Editing an antibody Fv against a ThuA-like protein

The starting design is an antibody Fv that sits on a loop-rich face of its target, a ThuA-like domain-containing protein from Acidobacteriota. Nothing here is measured: every structure and effect is a computed prediction.

Target: MHSATDTFYEWPDYGQMIGAYFDGHPWHQDVRIRVEDKNHPATNRLPDSLTISDEIYQFRDWSRDRVHVLLSLDPASVDLTKDGVHRTDKDFANAWTRTYGSGRIFYTALGHDAAVWRDTRFQQHLLGGIKWAMGVQ

Starting design: VH: EVQLVESGGGLVKPGGSLKLSCAASGFTVNDYHMSWVRQTPEKRLEWVAMIFAGDDLTYYPDSVKGRFTISRDNAKNTLYLQMSSLRSEDTAMYYCARNKYLDSFKYWGQGTLVTVSA VL: DIQMTQSPASQSASLGESVTITCLASQTNSVFLAWYQQKPGKSPQLLIYAVDNLADGVPSRFSGSGSGTKFSFKISSLQAEDFVSYYCQQKYRMIITFGGGTKLEIK

Computed backbone of the complex, before any changes:
Amino acid sequence: MHSATDTFYEWPDYGQMIGAYFDGHPWHQDVRIRVEDKNHPATNRLPDSLTISDEIYQFRDWSRDRVHVLLSLDPASVDLTKDGVHRTDKDFANAWTRTYGSGRIFYTALGHDAAVWRDTRFQQHLLGGIKWAMGVQ
Amino acid sequence: EVQLVESGGGLVKPGGSLKLSCAASGFTVNDYHMSWVRQTPEKRLEWVAMIFAGDDLTYYPDSVKGRFTISRDNAKNTLYLQMSSLRSEDTAMYYCARNKYLDSFKYWGQGTLVTVSA
Amino acid sequence: DIQMTQSPASQSASLGESVTITCLASQTNSVFLAWYQQKPGKSPQLLIYAVDNLADGVPSRFSGSGSGTKFSFKISSLQAEDFVSYYCQQKYRMIITFGGGTKLEIK
Repeated sequence: MHSATDTFYEWPDYGQMIGAYFDGHPWHQDVRIRVEDKNHPATNRLPDSLTISDEIYQFRDWSRDRVHVLLSLDPASVDLTKDGVHRTDKDFANAWTRTYGSGRIFYTALGHDAAVWRDTRFQQHLLGGIKWAMGVQ
Repeated sequence: EVQLVESGGGLVKPGGSLKLSCAASGFTVNDYHMSWVRQTPEKRLEWVAMIFAGDDLTYYPDSVKGRFTISRDNAKNTLYLQMSSLRSEDTAMYYCARNKYLDSFKYWGQGTLVTVSA
Repeated sequence: DIQMTQSPASQSASLGESVTITCLASQTNSVFLAWYQQKPGKSPQLLIYAVDNLADGVPSRFSGSGSGTKFSFKISSLQAEDFVSYYCQQKYRMIITFGGGTKLEIK
């Protein structure tokens, strides 16, 4: 689920705004997710790591160097040799923030399975990220 | 070609202040996470500050938090480390570094020496 | 607070031998682990990231492995230029920590 921003249809394409282009979802399974920043509103109520079952996205033209990563996949919890895995750096982010122009961007790739939406951990993640993007927190 | 050149090191008394600079070329400083890493006389490496790409968000270890401030000047393409309340244990070679690959440090400057001595 | 215990602090070896250096983390996220080489008078140089990925231009005689809290770095068939210092590094949450270093000396 993406936060819909008021700039996506009037500016460079969506991939430039969020800093990534979709490159498949190699894994749809239980995975381990690392919380990289426990001080951010989108993650401050989460444990240091969590297991979740979801479609796990991979991105191209994305680099950790240019965004603030909040959640990332523990690659030890998946098969990196599976068909459709293209990244070779083991760096698969699931949520991040960035500044683009004057706007705050909160992006989370989690929430593709319906059961995830009933998970209170995801609900707190999403609400915290939205509040941060809106400037409330 | 990515290059990082530190300057501003020198001798300072305990309790003093010093501002280090890191001139960057071959990339835009604001586009990448940047760090300062120091190496003590005992050859231990210690990360001391990070600033996020495109953002004023910064992080420090407890050993320097409240005494060190990382910043950048986008017009000059330069990273800074403002150090205050300096202690003898802050004596080190200070490197400017660009984060890469899961926050490892691919690009380093040559370092600038800071000596804190009475 | 995260600590990296790197061992040994020094190691003697001969040309052509293999050596293994270890880092033990008090806590880790398992994948944010890198190894550096440092020649005298120079800044550190990245050799390995993500536990076992060779950085560009790094010879294949260097390798990394490990999981959980224990990580290893191996140099196979030691060359004369390899007798320098090595450091591990990890990131846990937002804190970056280095091991204490290993000086490799020729016998």

Numbering is sequential along each chain. The heavy chain covers target Arg64 through His68, with heavy-chain His33 hydrogen-bonded to that segment's backbone. The light chain spreads over a charged surface, forming salt bridges with target Glu36, Asp48 and Lys90. Each variant is made from the best design so far, called the reference, and compared with it.

1. The first variant carries heavy-chain Phe52Leu and light-chain Asn53Gly. The phenylalanine rests against target His68, and the asparagine hydrogen-bonds to target Lys90 and the Thr88 backbone. The predicted effect is negative, so the starting design stays the reference. The variant cannot be placed reliably; losing the ring, the amide or both may be responsible.

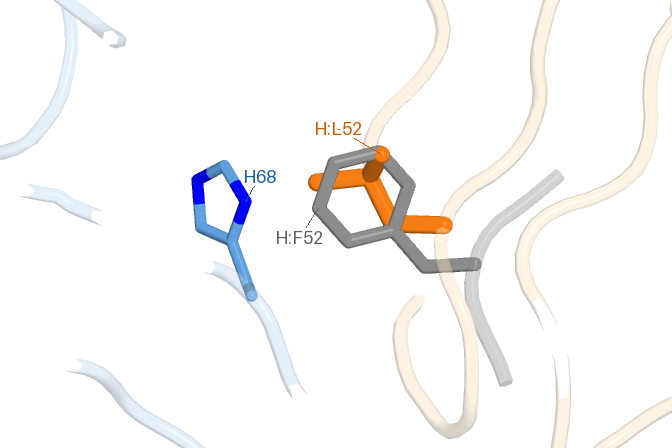
Heavy-chain Phe52Leu beside target His68, with the old side chain gray, the new one orange and the target blue. The close-ups each come from a single predicted structure, whose polar contacts are dashed; the text goes by what most predictions agree on, which may be fewer bonds.

2. Heavy-chain Gly54Ser comes with light-chain Asn29Glu and Ala50Leu. The glycine grazes target Thr99, the asparagine grazes target Arg34, and the alanine's backbone hydrogen-bonds to target Lys90. The predicted effect is strongly negative, and no dependable pose emerges. All three side chains grow, so crowding is plausible, though it cannot be traced to one edit.

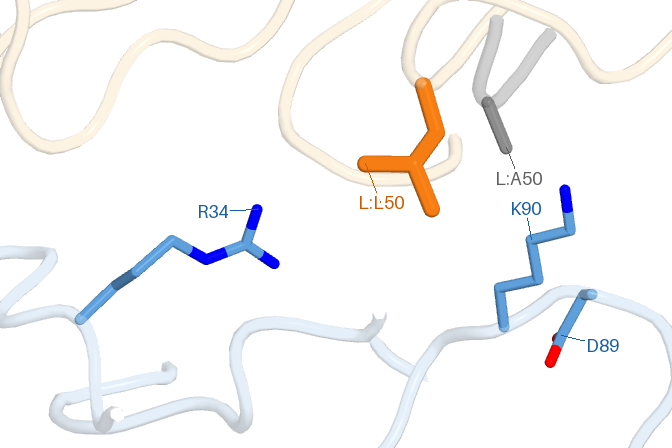
Light-chain Ala50Leu with target Arg34, Asp89 and Lys90.

3. Heavy-chain Lys100Arg changes a CDR-H3 residue that forms a salt bridge with target Asp65. This single edit has a strongly negative predicted effect and leaves the docking uncertain. Because the charge is preserved, arginine's longer reach or broader tip is the likely difficulty.

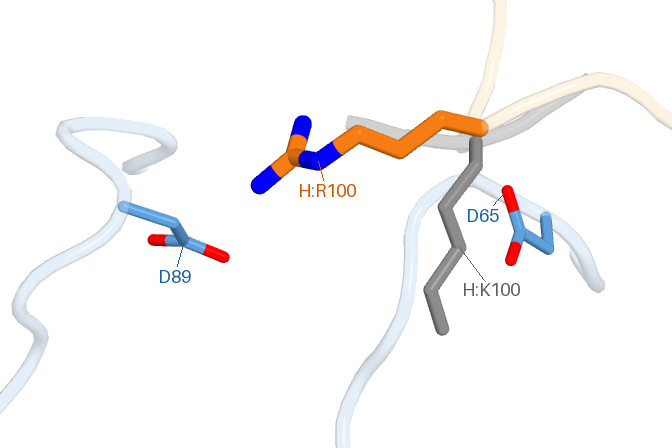
Heavy-chain Lys100Arg, overlaid on the reference pose, with target Asp65 and Asp89.

4. The edits are heavy-chain His33Val and Asp55Asn. The histidine hydrogen-bonds to the backbone of target Arg64, Asp65 and Val67, while the aspartate only brushes target Thr99. Together their predicted effect is strongly negative, with no trustworthy placement. Valine's side chain cannot form hydrogen bonds, which makes it the likelier cause, although neither edit is isolated.

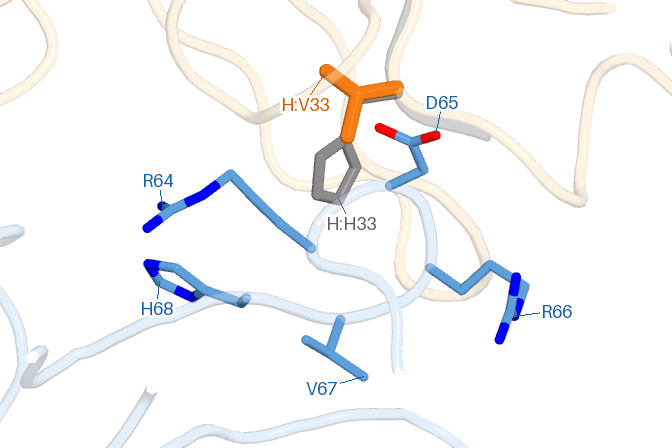
Heavy-chain His33Val, overlaid on the reference pose, with target Arg64 through His68.

5. This variant combines heavy-chain Tyr32Met, Asp55Glu and Lys106Ala. The tyrosine lies against target Asp65, the aspartate skims target Thr99, and the lysine has no lasting target contact. The predicted effect is strongly positive, and all three edits enter the reference. The methionine still lies against Asp65, the glutamate lightly touches target His68 and Thr99, and the alanine stays off the interface. Such similar contacts do not explain the gain.

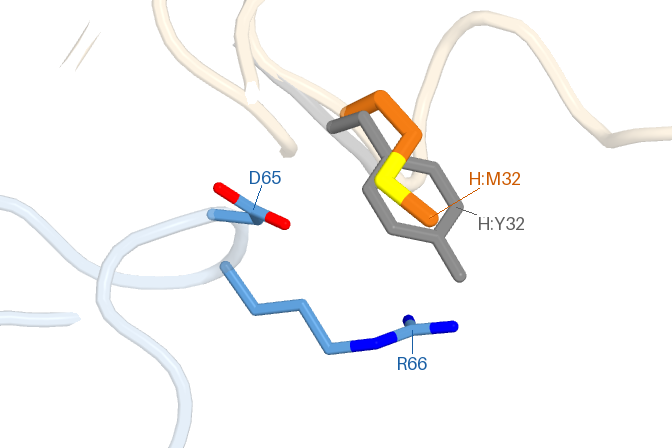
Heavy-chain Tyr32Met with target Asp65 and Arg66.

6. Light-chain Phe32Met and Tyr92Phe alter two aromatic residues. The first contacts target Arg34, Glu36 and Arg64; the second just reaches target Asp48. The variant is dropped for a strongly negative predicted effect. Its pose is unresolved, but flexible methionine may be a poor substitute for a flat ring supporting those charged side chains.

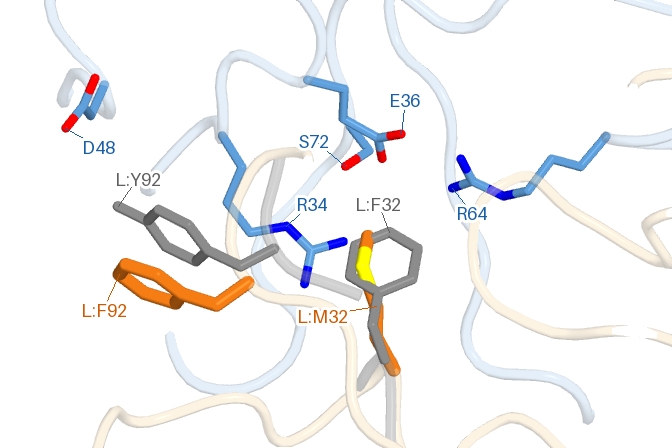
Light-chain Phe32Met and Tyr92Phe with target Arg34, Glu36, Asp48 and Arg64.

7. Heavy-chain His33Asn, Ala53Arg and Ser104Thr come together. The histidine bonds to the backbone of target Arg64 and Val67, the alanine grazes target Asp65, and the serine makes no consistent contact. The predicted effect is strongly negative. No reliable complex is available to inspect; an added cation near target Arg66 is one possible cause.

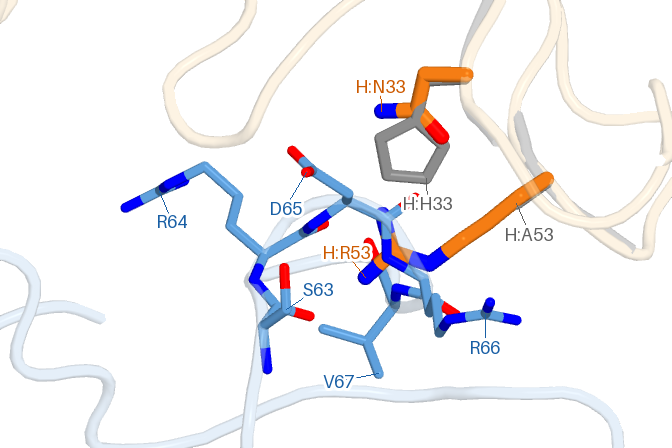
Heavy-chain His33Asn and Ala53Arg, overlaid on the reference pose, with target Ser63 through Val67.

8. Heavy-chain Ala53Gln is made alone, replacing the methyl group that grazes target Asp65. Its predicted effect is strongly negative, and the Fv's position becomes uncertain. The longer side chain seems hard to accommodate among its present neighbours.

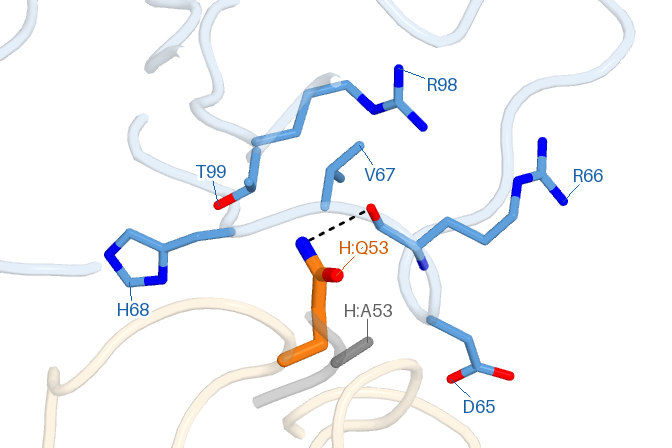
Heavy-chain Ala53Gln with target Asp65 through His68, Arg98 and Thr99.

9. Heavy-chain Gly54Leu is paired with light-chain Lys91Arg. The glycine skims target Thr99, and the lysine forms a salt bridge with target Glu36 close to target Arg64. The pair gives a strongly negative predicted effect and no credible pose. Leucine may strain a loop suited to glycine, or the new arginine may sit badly beside the like-charged Arg64.

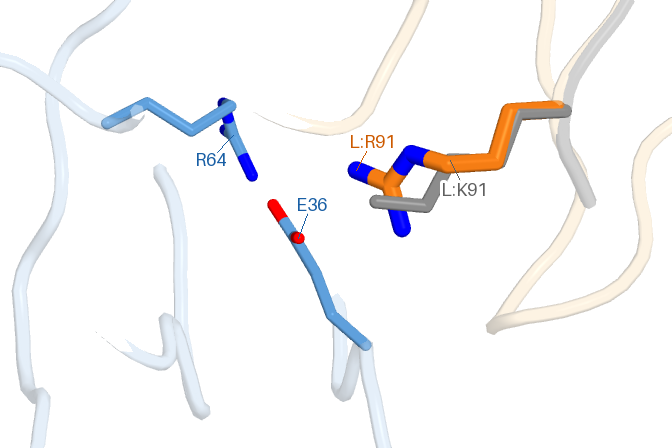
Light-chain Lys91Arg, overlaid on the reference pose, with target Glu36 and Arg64.

10. The light chain takes Ser30Asn, Asn53Arg and Met94Lys. The serine hydrogen-bonds to target Arg34 and Asp74, the asparagine bonds to target Thr88 and Lys90, and the methionine leans on target Asp37. The predicted effect is negative. Light-chain Lys94 gains a salt bridge with target Glu36 and a bond to the target Val69 backbone. However, light-chain Asn30 loses the Arg34 bond, and light-chain Arg53 puts positive charge beside Lys90. These costs probably outweigh the additions.

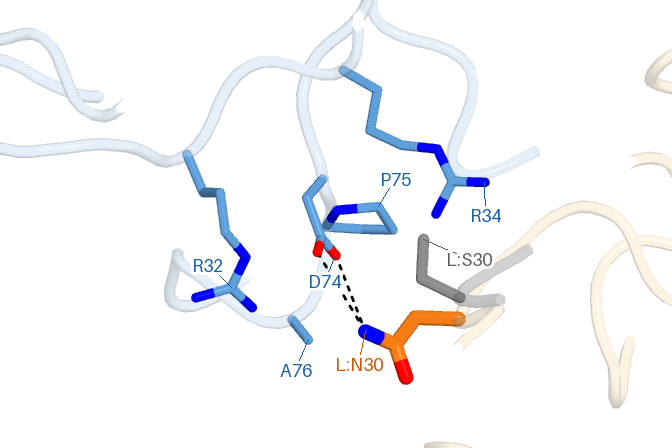
Light-chain Ser30Asn with target Arg34, Asp74 and Ala76.

11. Heavy-chain His33Asn and Ala53Gln are now combined. The histidine holds the backbone of target Arg64 and Val67, and the alanine scarcely meets target Asp65. The predicted effect is positive, making this the reference. Asparagine keeps both bonds and adds a backbone-to-backbone bond with Asp65, while glutamine lies along target Arg66 and bonds to the target Thr99 backbone. Since the same glutamine fares badly in variant 8, the smaller residue at heavy-chain position 33 plausibly lets it settle.

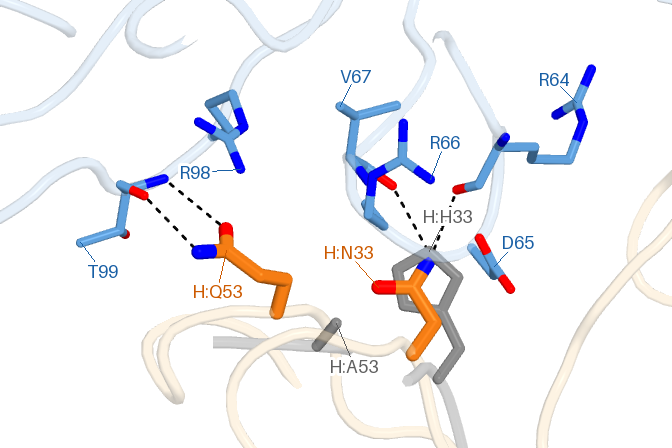
Heavy-chain His33Asn and Ala53Gln with target Arg64 through Val67, Arg98 and Thr99.

12. Light-chain Tyr92Trp enlarges a ring in glancing contact with target Asp48. The edit has a positive predicted effect and joins the reference. Tryptophan touches Asp48 just as lightly, so target contacts offer no explanation; it may instead steady CDR-L3.

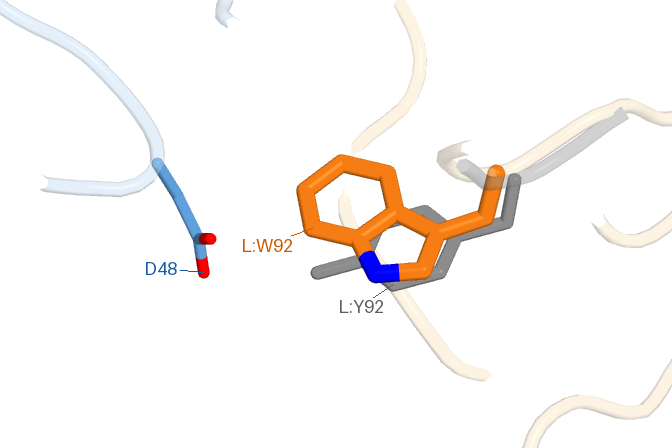
Light-chain Tyr92Trp with target Asp48.

13. Heavy-chain Asn99Gly and Tyr101Lys change CDR-H3, where the asparagine brushes target Asp65 and the tyrosine has no persistent target partner. The predicted effect is negative. The lysine forms a salt bridge with target Asp89, but light-chain Ser30 loses its bond to target Arg34. That loss, or a looser CDR-H3, may outweigh the new charge pair.

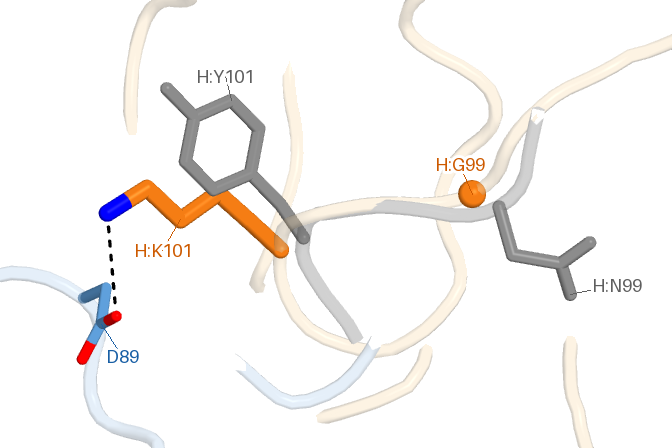
Heavy-chain Tyr101Lys and Asn99Gly with target Asp89.

14. Heavy-chain Asn33Gln accompanies light-chain Asn53Asp. Both asparagines bond to target backbone, the first at Arg64, Asp65 and Val67, the second at Thr88. A strongly negative predicted effect follows. Aspartate trades the Thr88 bond for a salt bridge with target Lys90, and glutamine loses the Arg64 and Val67 bonds. Its extra methylene probably puts the amide out of register, though either edit could contribute.

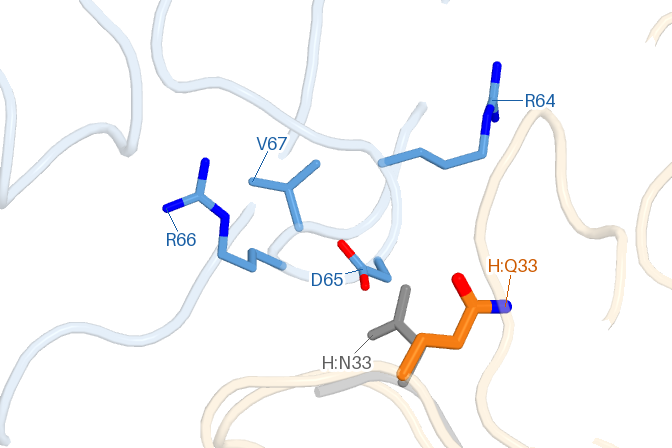
Heavy-chain Asn33Gln with target Arg64 through Val67.

15. Heavy-chain Phe52Asp and Asp103Glu come with light-chain Val31Ile. The phenylalanine contacts target His68, the original aspartate pairs with target Arg64, and the valine nestles against target Pro75 and Lys90. The predicted effect is strongly negative. The pose shifts, none of the new residues keeps a steady contact, and light-chain Ser30 loses its hydrogen bonds. Disturbing several supports at once probably dislodges the Fv.

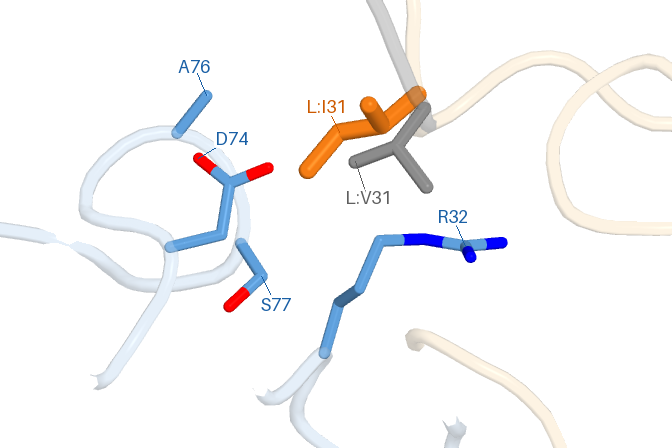
Light-chain Val31Ile, with the reference binder overlaid on the new pose, near target Arg32, Asp74, Ala76 and Ser77.

16. Heavy-chain Asn99His replaces a residue at the fringe of target Asp65. The predicted effect is neutral, and the reference stands. Histidine is equally peripheral. Heavy-chain Asp103 gains packing against target Arg64 while light-chain Ala50 loses it against target Lys90, changes that may cancel.

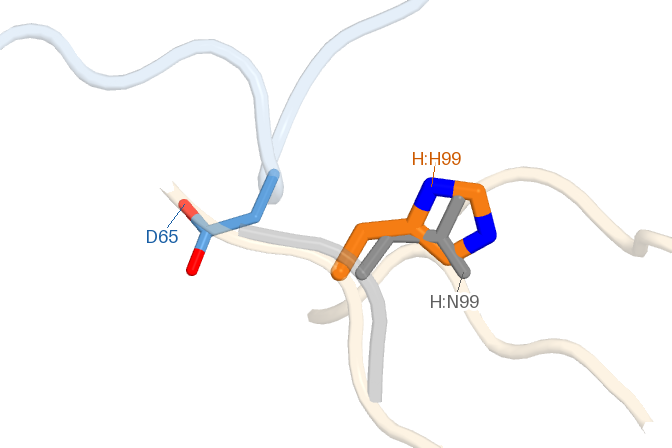
Heavy-chain Asn99His with target Asp65.

The best design is variant 12, carrying heavy-chain Tyr32Met, His33Asn, Ala53Gln, Asp55Glu and Lys106Ala, plus light-chain Tyr92Trp. Their combined predicted effect is strongly positive, and the interface is modelled with confidence.

Final design: VH: EVQLVESGGGLVKPGGSLKLSCAASGFTVNDMNMSWVRQTPEKRLEWVAMIFQGEDLTYYPDSVKGRFTISRDNAKNTLYLQMSSLRSEDTAMYYCARNKYLDSFAYWGQGTLVTVSA VL: DIQMTQSPASQSASLGESVTITCLASQTNSVFLAWYQQKPGKSPQLLIYAVDNLADGVPSRFSGSGSGTKFSFKISSLQAEDFVSYYCQQKWRMIITFGGGTKLEIK

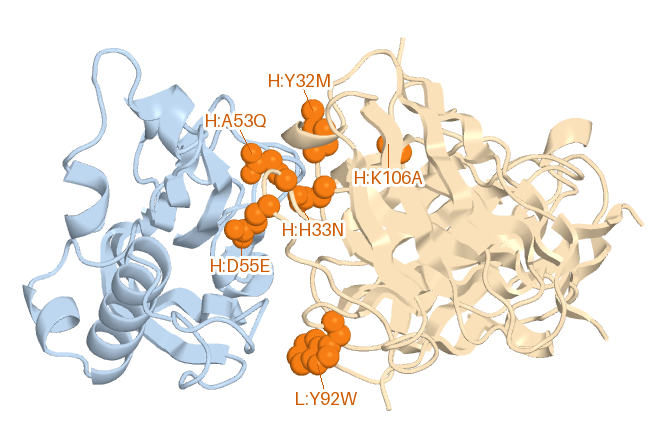
The final complex, with the target pale blue, the binder pale orange and the changed side chains as orange spheres.

On the heavy chain, the predictions favor amides that reach the target's backbone: a short Asn33 for target Arg64 and Val67 and, together with it, Gln53 for target Thr99. Around them, heavy-chain Met32 covers target Asp65 and Arg66, and heavy-chain Phe52 and Leu57 give target His68 a hydrophobic surface. Heavy-chain Arg98 and Asp103 supply opposite charges for target Asp65 and Arg64.

On the light chain, they favor a small polar Ser30 for target Arg34 and Asp74, an aromatic Phe32 against target Glu36 and Arg64, and a neutral Asn53 for the target Thr88 backbone. Light-chain Asp52, Lys91 and Arg93 pair with target Lys90, Glu36 and Asp48, and tryptophan is preferred to tyrosine at light-chain position 92. Most of these preferences rest on modelled contacts or grouped edits.

The predictions discourage trading hydrogen bonds for new salt bridges, removing the rings at heavy-chain 52 or light-chain 32, and enlarging heavy-chain Gly54. Even a charge-preserving edit such as heavy-chain Lys100Arg can be costly, which suggests that side-chain shape matters here as well as charge.